# Side chains at the interface of a minibinder and an ATP-binding protein

A lysine just past a glycine-rich loop is the landmark of this site on the target, an ATP-binding protein from Pseudomonadota.

Target sequence: MGFQQALDRASSLLRTHPRIVFMMCGIAGSGKTTFAQALEGMGCRRLSIDEEIWRTYGRFGVDYPEDEYPILQASAEKILREQLVEMLQTGTKAVIDFSFWKSQTRADYRELVHRNGHHCQIVFLKVPENVLRKRLVNRASRRDANAAFPMGVS

Starting binder, 93 residues: MTKEERQKAIEKAQDMYLKEPMKIKDGLDEGIGDKPGTLAVDNDNPNISKDDDFELLGSFKLFVMKMKREHPEDAENYDAALEYIDEEMEALN

Predicted complex (target, then binder):
């Protein structure tokens, strides 16, 4: 389904499930954080691996060697999993904005969420290769177009 | 390296990244969109958050670093791509 249609479906799920956790899935640059931020605006608490790493360890490529990122992801996930358990115990609606989804990890989190009486909704963001190519390749033209919009666009 | 050689190196690295199965290794199996209870979302929106864009550049950077380690004979080309990626990441700040 389209992006806005999926947001409308998620809004409906939020109305019909007082205890719900959304799990974001998608490749890098698929728009997981864009969708998760929309859910946050609808009242979900957003748990983000990238933000936890930034808060705890600093900026990618500045404050730690880039090849340590997978180790830092595992550390951040452990911290965020503890926060998730607290939210589940209080009935807090959440969105898990993680960037690495193995089938086993998804199954483990679904079981955790279900054991704690929450509905678990996986959101998989599909991006066509031609769109991803545009995001990766056509950056100079995007900077020129962004210069024509003086607010909120880098 | 000439400006033209630099641009070709960047474009080659981008093409390699876009075709590399490493995107699947970002923690996703290929069947997830077809599983019951999954909201499969077609995201063809050209506008994404700066955080999503930074994540994309970070994934690309890690890929090029891997290519440089595995193919040191091409290091000059991969260094051109890495420099480009660093410039683009800086532009998002």

That lysine, target Lys32, forms a salt bridge with Glu55 in the second of the binder's three helices. A binder strand also pairs with the target strand around Phe124. All structures and binding effects described here are computed, and none has been measured.

Each variant is compared with the parent sequence, the best design up to that point.

## 1. Ile32Gln and Phe54Tyr

Binder Ile32, in helix 1, rests against target Cys25, Arg106 and Phe124, while Phe54, in helix 2, meets target Phe60. What follows from the more polar Ile32Gln and Phe54Tyr?

The calculation rates the variant about level, so the parent sequence stays. Gln32 keeps Phe124 and hydrogen-bonds to Arg106, which loses its salt bridge with binder Asp29. Tyr54 touches target Arg59 and hydrogen-bonds to the Phe60 backbone. Gains and losses may cancel.

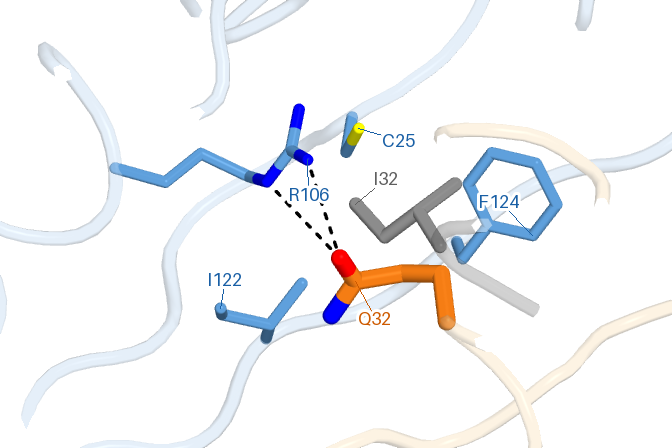
Ile32Gln, with the old side chain gray, the new one orange, and target Cys25, Arg106 and Phe124 blue. Dashes in these pictures mark polar contacts in a single prediction; only those that persist from model to model count as bonds in the text.

## 2. Leu18Lys and Asp53Glu

Binder Leu18, in helix 1, lies against target Leu132, Arg133 and Leu136; Asp53, in helix 2, pairs with target Arg139 and Arg142. How do Leu18Lys and Asp53Glu fare together?

The variant underperforms in silico and is dropped. Lys18 touches only Arg133, and Glu53 pairs only with Arg139. Placing a positive charge on a hydrophobic patch beside an arginine is a plausible cost, though this comparison cannot separate the edits.

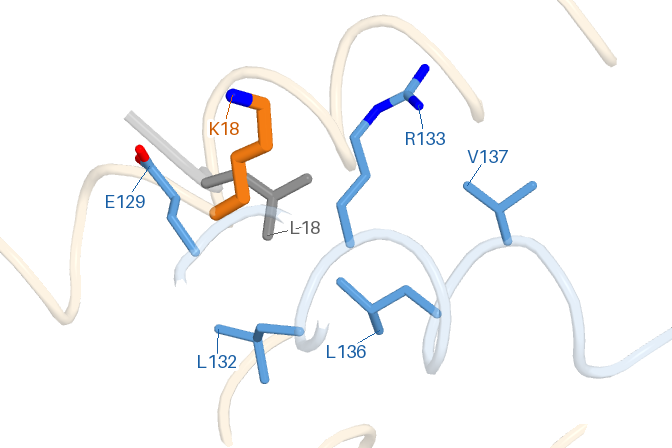
Leu18Lys beside target Leu132, Arg133 and Leu136.

## 3. Gly58Arg

Binder Gly58, in helix 2, only grazes target Phe60. What does Gly58Arg do?

The modelled interface improves, and the edit joins the parent sequence. Arg58 lies against target Phe60 and Tyr69, hydrogen-bonds to Tyr69 and forms a salt bridge with target Asp50. It probably helps by filling space that glycine leaves empty, and it may also steady the helix.

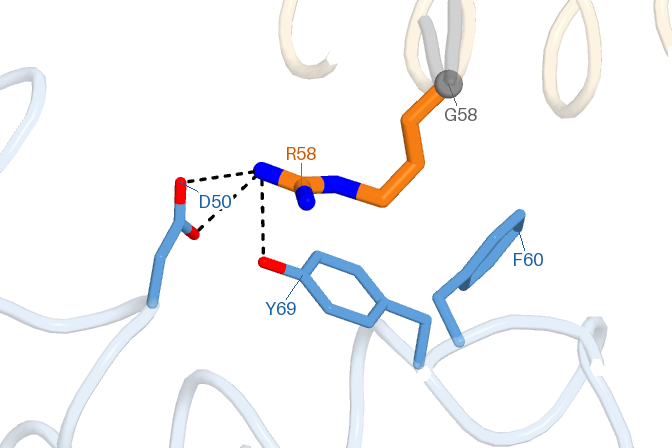
Gly58Arg with target Asp50, Phe60 and Tyr69.

## 4. Pro21Ser

Binder Pro21, in helix 1, has no lasting contact with the target. Does Pro21Ser matter?

The edit is favored by the calculation and carried forward. Ser21 merely brushes target Ile27 and Leu132, which explains little. Elsewhere, binder Leu28 gains target Trp101, and binder Asp29 gains target Phe124 and Lys126. Removing proline may let the helix settle more closely.

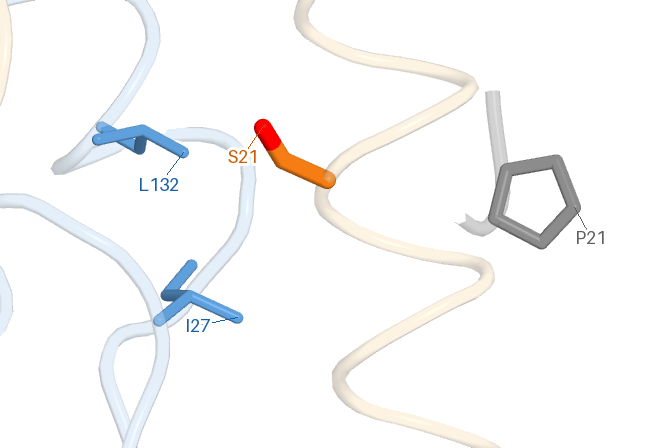
Pro21Ser near target Ile27 and Leu132, with the old binder laid onto the new pose.

## 5. Arg58Leu

Binder Arg58 engages target Asp50, Phe60 and Tyr69. What happens when Arg58Leu removes its charge?

Predicted affinity is about the same, and arginine stays. Leu58 keeps both aromatic neighbors without the salt bridge or hydrogen bond, suggesting that occupying this space matters more than charge.

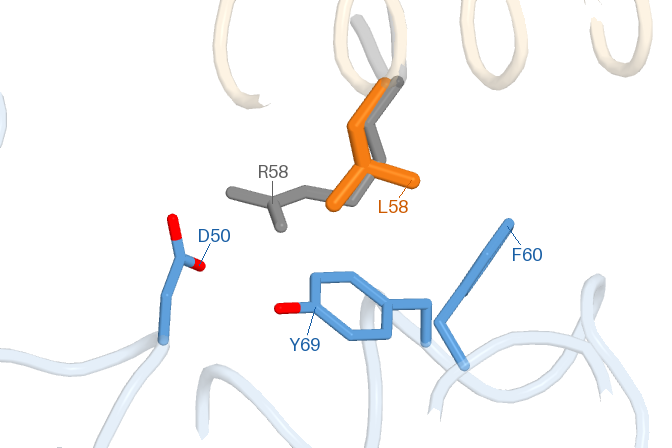
Arg58Leu with target Asp50, Phe60 and Tyr69.

## 6. Asp15Trp and Leu62Met

Binder Asp15, in helix 1, forms a salt bridge with target Arg133; Leu62, in helix 2, touches target Phe60 and Tyr69. How do Asp15Trp and Leu62Met compare?

The calculation has no clear preference, and neither edit is kept. Trp15 finds no steady partner, while Met62 meets target Phe60 and Pro70. The salt bridge appears dispensable, unless methionine compensates for it.

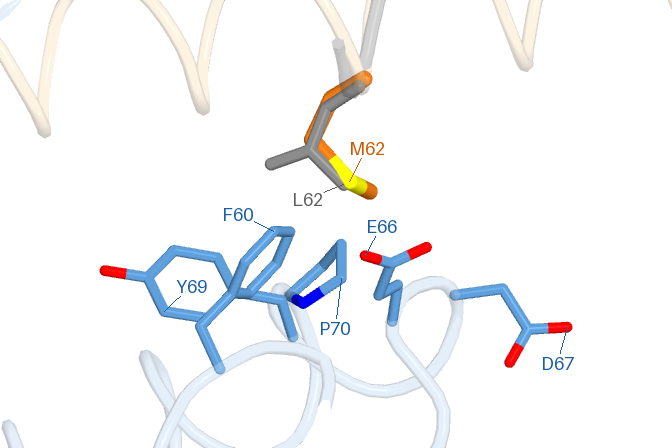
Leu62Met near target Phe60, Tyr69 and Pro70.

## 7. Asp15Trp and Asp52Leu

Binder Asp52, in helix 2, sits against target Gly31 and Thr33, hydrogen-bonding to the backbone of Thr33 and Thr34 and to the Thr34 side chain. What if Asp52Leu accompanies Asp15Trp, which again removes the bridge to target Arg133?

The modelled interface deteriorates sharply, and the variant is discarded. The binder adopts a different pose, with Leu52 against target Cys25, Arg106 and Phe124, and Trp15 against target Glu66, Asp67 and Pro70. Since variant 6 tolerates Trp15, Asp52Leu is the likelier cause. A carboxylate suits the exposed backbone amides at the start of a helix, whereas leucine cannot accept their hydrogen bonds.

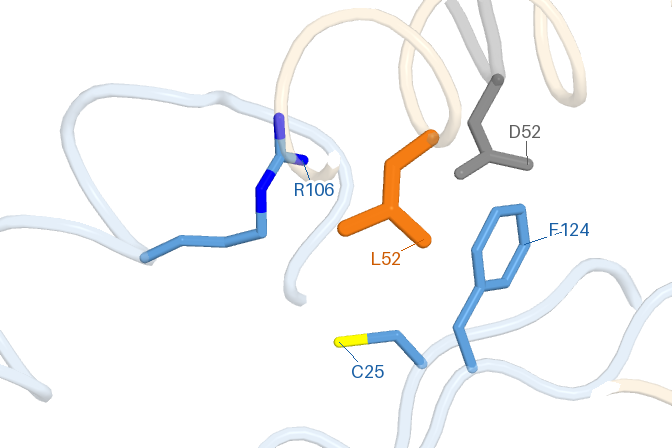
Asp52Leu with target Cys25, Arg106 and Phe124, the old binder laid onto the new pose.

## 8. Lys25Gln and Asp51Leu

Binder Lys25, in helix 1, touches target Lys126; Asp51, in helix 2, hydrogen-bonds to target Gln37. What comes of neutralizing both with Lys25Gln and Asp51Leu?

The pair is expected to enhance affinity, and both enter the parent sequence. Gln25 contacts target Ile27 and Lys126 and hydrogen-bonds to the Val127 backbone, while Leu51 leans on target Thr33. Lys126 also gains a salt bridge with binder Asp42. Reduced repulsion and added packing may both contribute, but neither edit is tested alone.

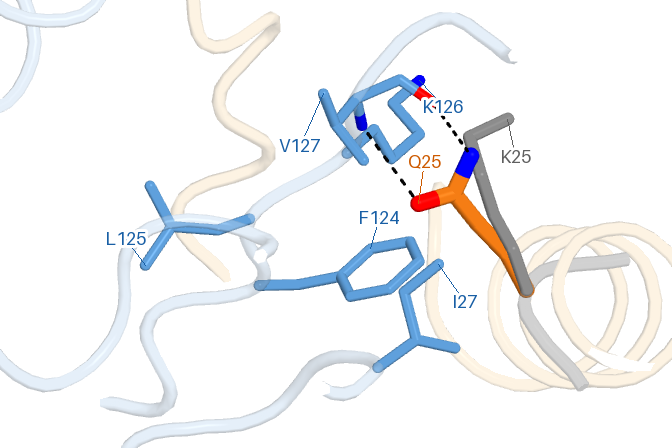
Lys25Gln beside target Ile27, Lys126 and Val127.

## 9. Glu88Tyr

Binder Glu88, in helix 3, touches target Arg139 and hydrogen-bonds to the backbone there and at Ala140. How does Glu88Tyr perform?

It roughly ties in silico and is not adopted. Tyr88 lies along target Arg135 through Asn138, making backbone hydrogen bonds, but binder Asp53 loses its bridge to Arg139. This looks like an even trade.

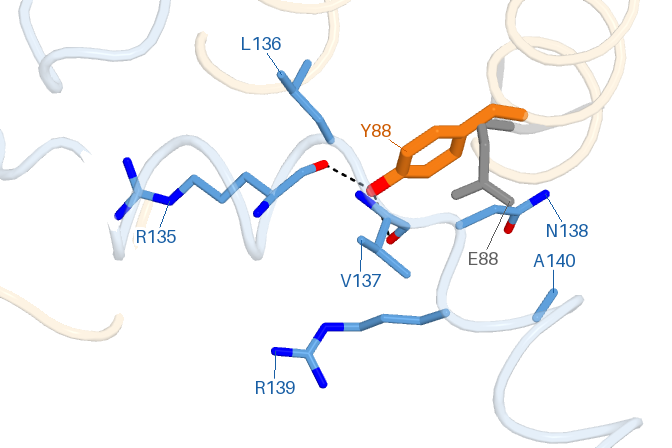
Glu88Tyr along target Arg135 through Ala140.

## 10. Asp44Ala

Binder Asp44, in a loop, hydrogen-bonds to the backbone of target Phe3. What is the effect of trimming it with Asp44Ala?

Little change in affinity is expected, so aspartate remains. Ala44 rests on target Pro128, a small nonpolar contact that may offset the lost bond.

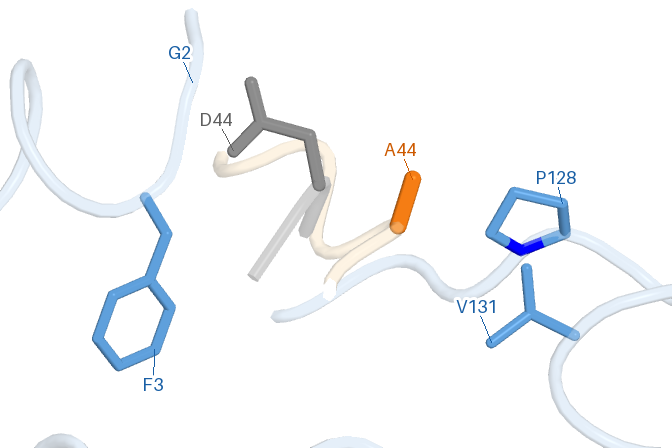
Asp44Ala near target Phe3 and Pro128.

## 11. Asp53Glu

Binder Asp53 now touches target Arg139 and forms a salt bridge with it. What does Asp53Glu do alone?

The modelled interface holds about steady, and the parent sequence is unchanged. Glu53 pairs with target Arg139 and Arg142, so either acid seems to serve. This points toward Leu18Lys as the liability in variant 2, although the parent sequence differs.

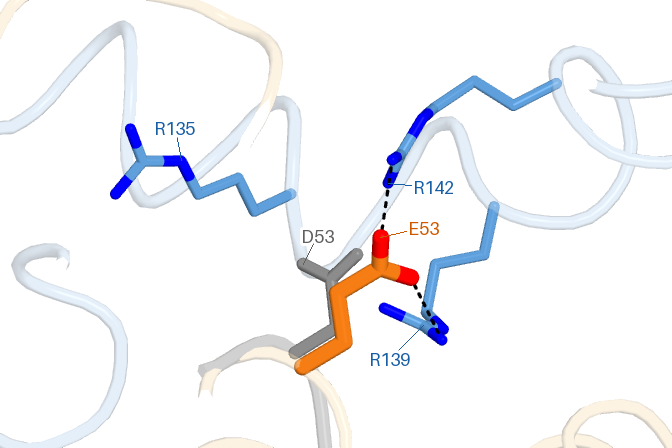
Asp53Glu with target Arg135, Arg139 and Arg142.

## 12. Leu39Lys and Leu56Phe

On the binder's strand, Leu39 touches target Arg9, Gln121 and Val123 and shares backbone hydrogen bonds with Ile122 and Phe124. Binder Leu56, in helix 2, nestles among target Ala28, Gly29, Leu132, Arg135 and Leu136. Where do Leu39Lys and Leu56Phe lead?

The combination is disfavored by the calculation and set aside. Phe56 keeps the same neighbors, but Lys39 loses its strand pairing and only skims target Met1. Repulsion from Arg9 may loosen the strand, though crowding by phenylalanine cannot be excluded.

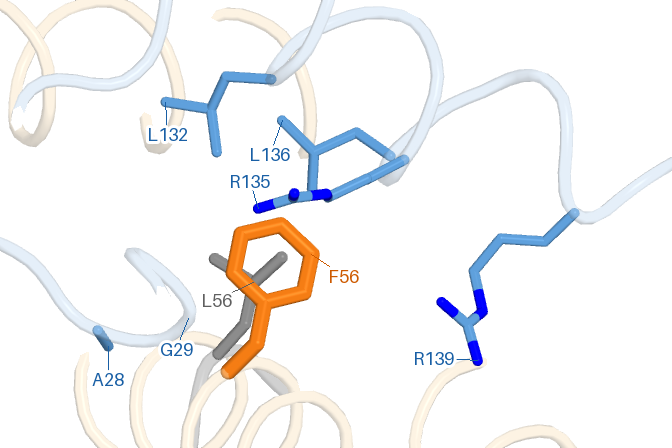
Leu56Phe among target Ala28, Gly29, Leu132, Arg135 and Leu136.

## 13. Met89Ile

Binder Met89, in helix 3, reaches target Phe60. Does the shorter, branched side chain of Met89Ile make a difference?

The two perform about equally in silico, and methionine stays. Ile89 scarcely reaches the ring, so this contact probably contributes little.

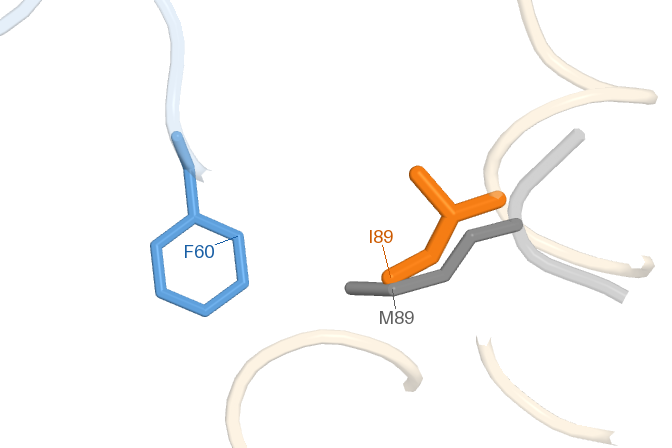
Met89Ile near target Phe60.

## 14. Ile24Arg

Binder Ile24, in helix 1, sits against target Ile27 and Trp101. How does the interface respond to Ile24Arg?

The edit is expected to reduce affinity and is left out. Arg24 keeps Ile27 but loses Trp101. A compact hydrophobic side chain likely suits this nonpolar patch better than a long, charged one.

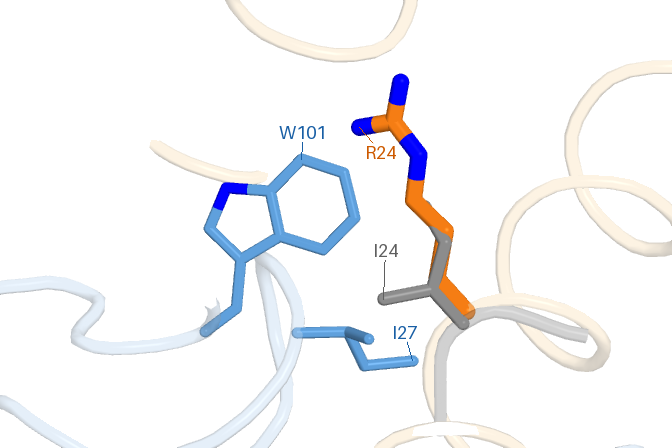
Ile24Arg beside target Ile27 and Trp101.

## 15. Ile48Trp

Binder Ile48, in the loop before helix 2, touches target Arg135. What does the bulkier Ile48Trp bring?

The calculation finds little difference, and isoleucine is retained. Trp48 keeps Arg135 and adds target Gly29, Val127 and Val131. The contacts do not explain why this wider footprint brings no predicted gain.

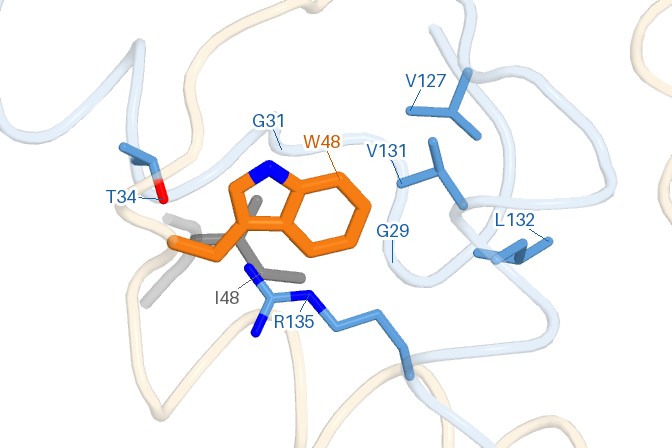
Ile48Trp among target Gly29, Val127, Val131 and Arg135.

## What the target wants from a binder

The best design carries Pro21Ser, Lys25Gln, Asp51Leu and Gly58Arg. It far outperforms the starting binder in silico, and its interface is predicted with confidence.

Final sequence: MTKEERQKAIEKAQDMYLKESMKIQDGLDEGIGDKPGTLAVDNDNPNISKLDDFELLRSFKLFVMKMKREHPEDAENYDAALEYIDEEMEALN

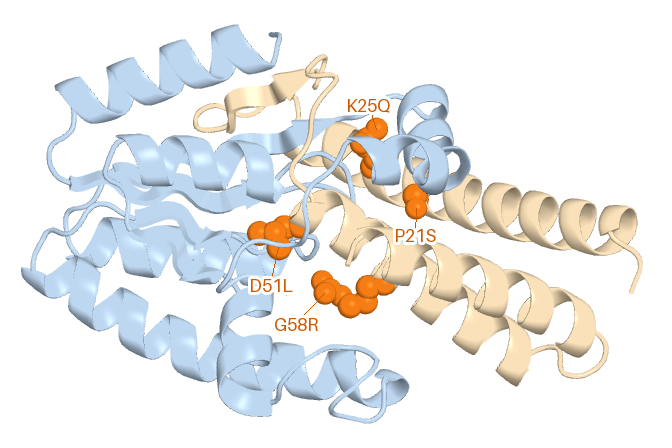
The final complex, with the target pale blue, the binder pale orange and side chains that differ from the start as orange spheres.

The predictions favor hydrophobic side chains at binder positions 18 and 56 against target Leu132 and Leu136, at 24 against target Ile27 and Trp101, and at 39 on the paired strand. Acids meet the polar features: binder Asp52 at target Thr33 and Thr34, Glu55 (never varied) at target Lys32, and either acid at 53 facing target Arg139.

They also favor arginine or leucine over glycine at binder position 58, beside target Phe60 and Tyr69, serine over proline at 21, and neutral Gln25 and Leu51 together.

They argue against positive charge at binder position 24 and, on evidence from paired edits, at 18 and 39. Above all, they caution against replacing Asp52 with a hydrophobic residue. Extra aromatic bulk at 48 or 88 offers no computed advantage.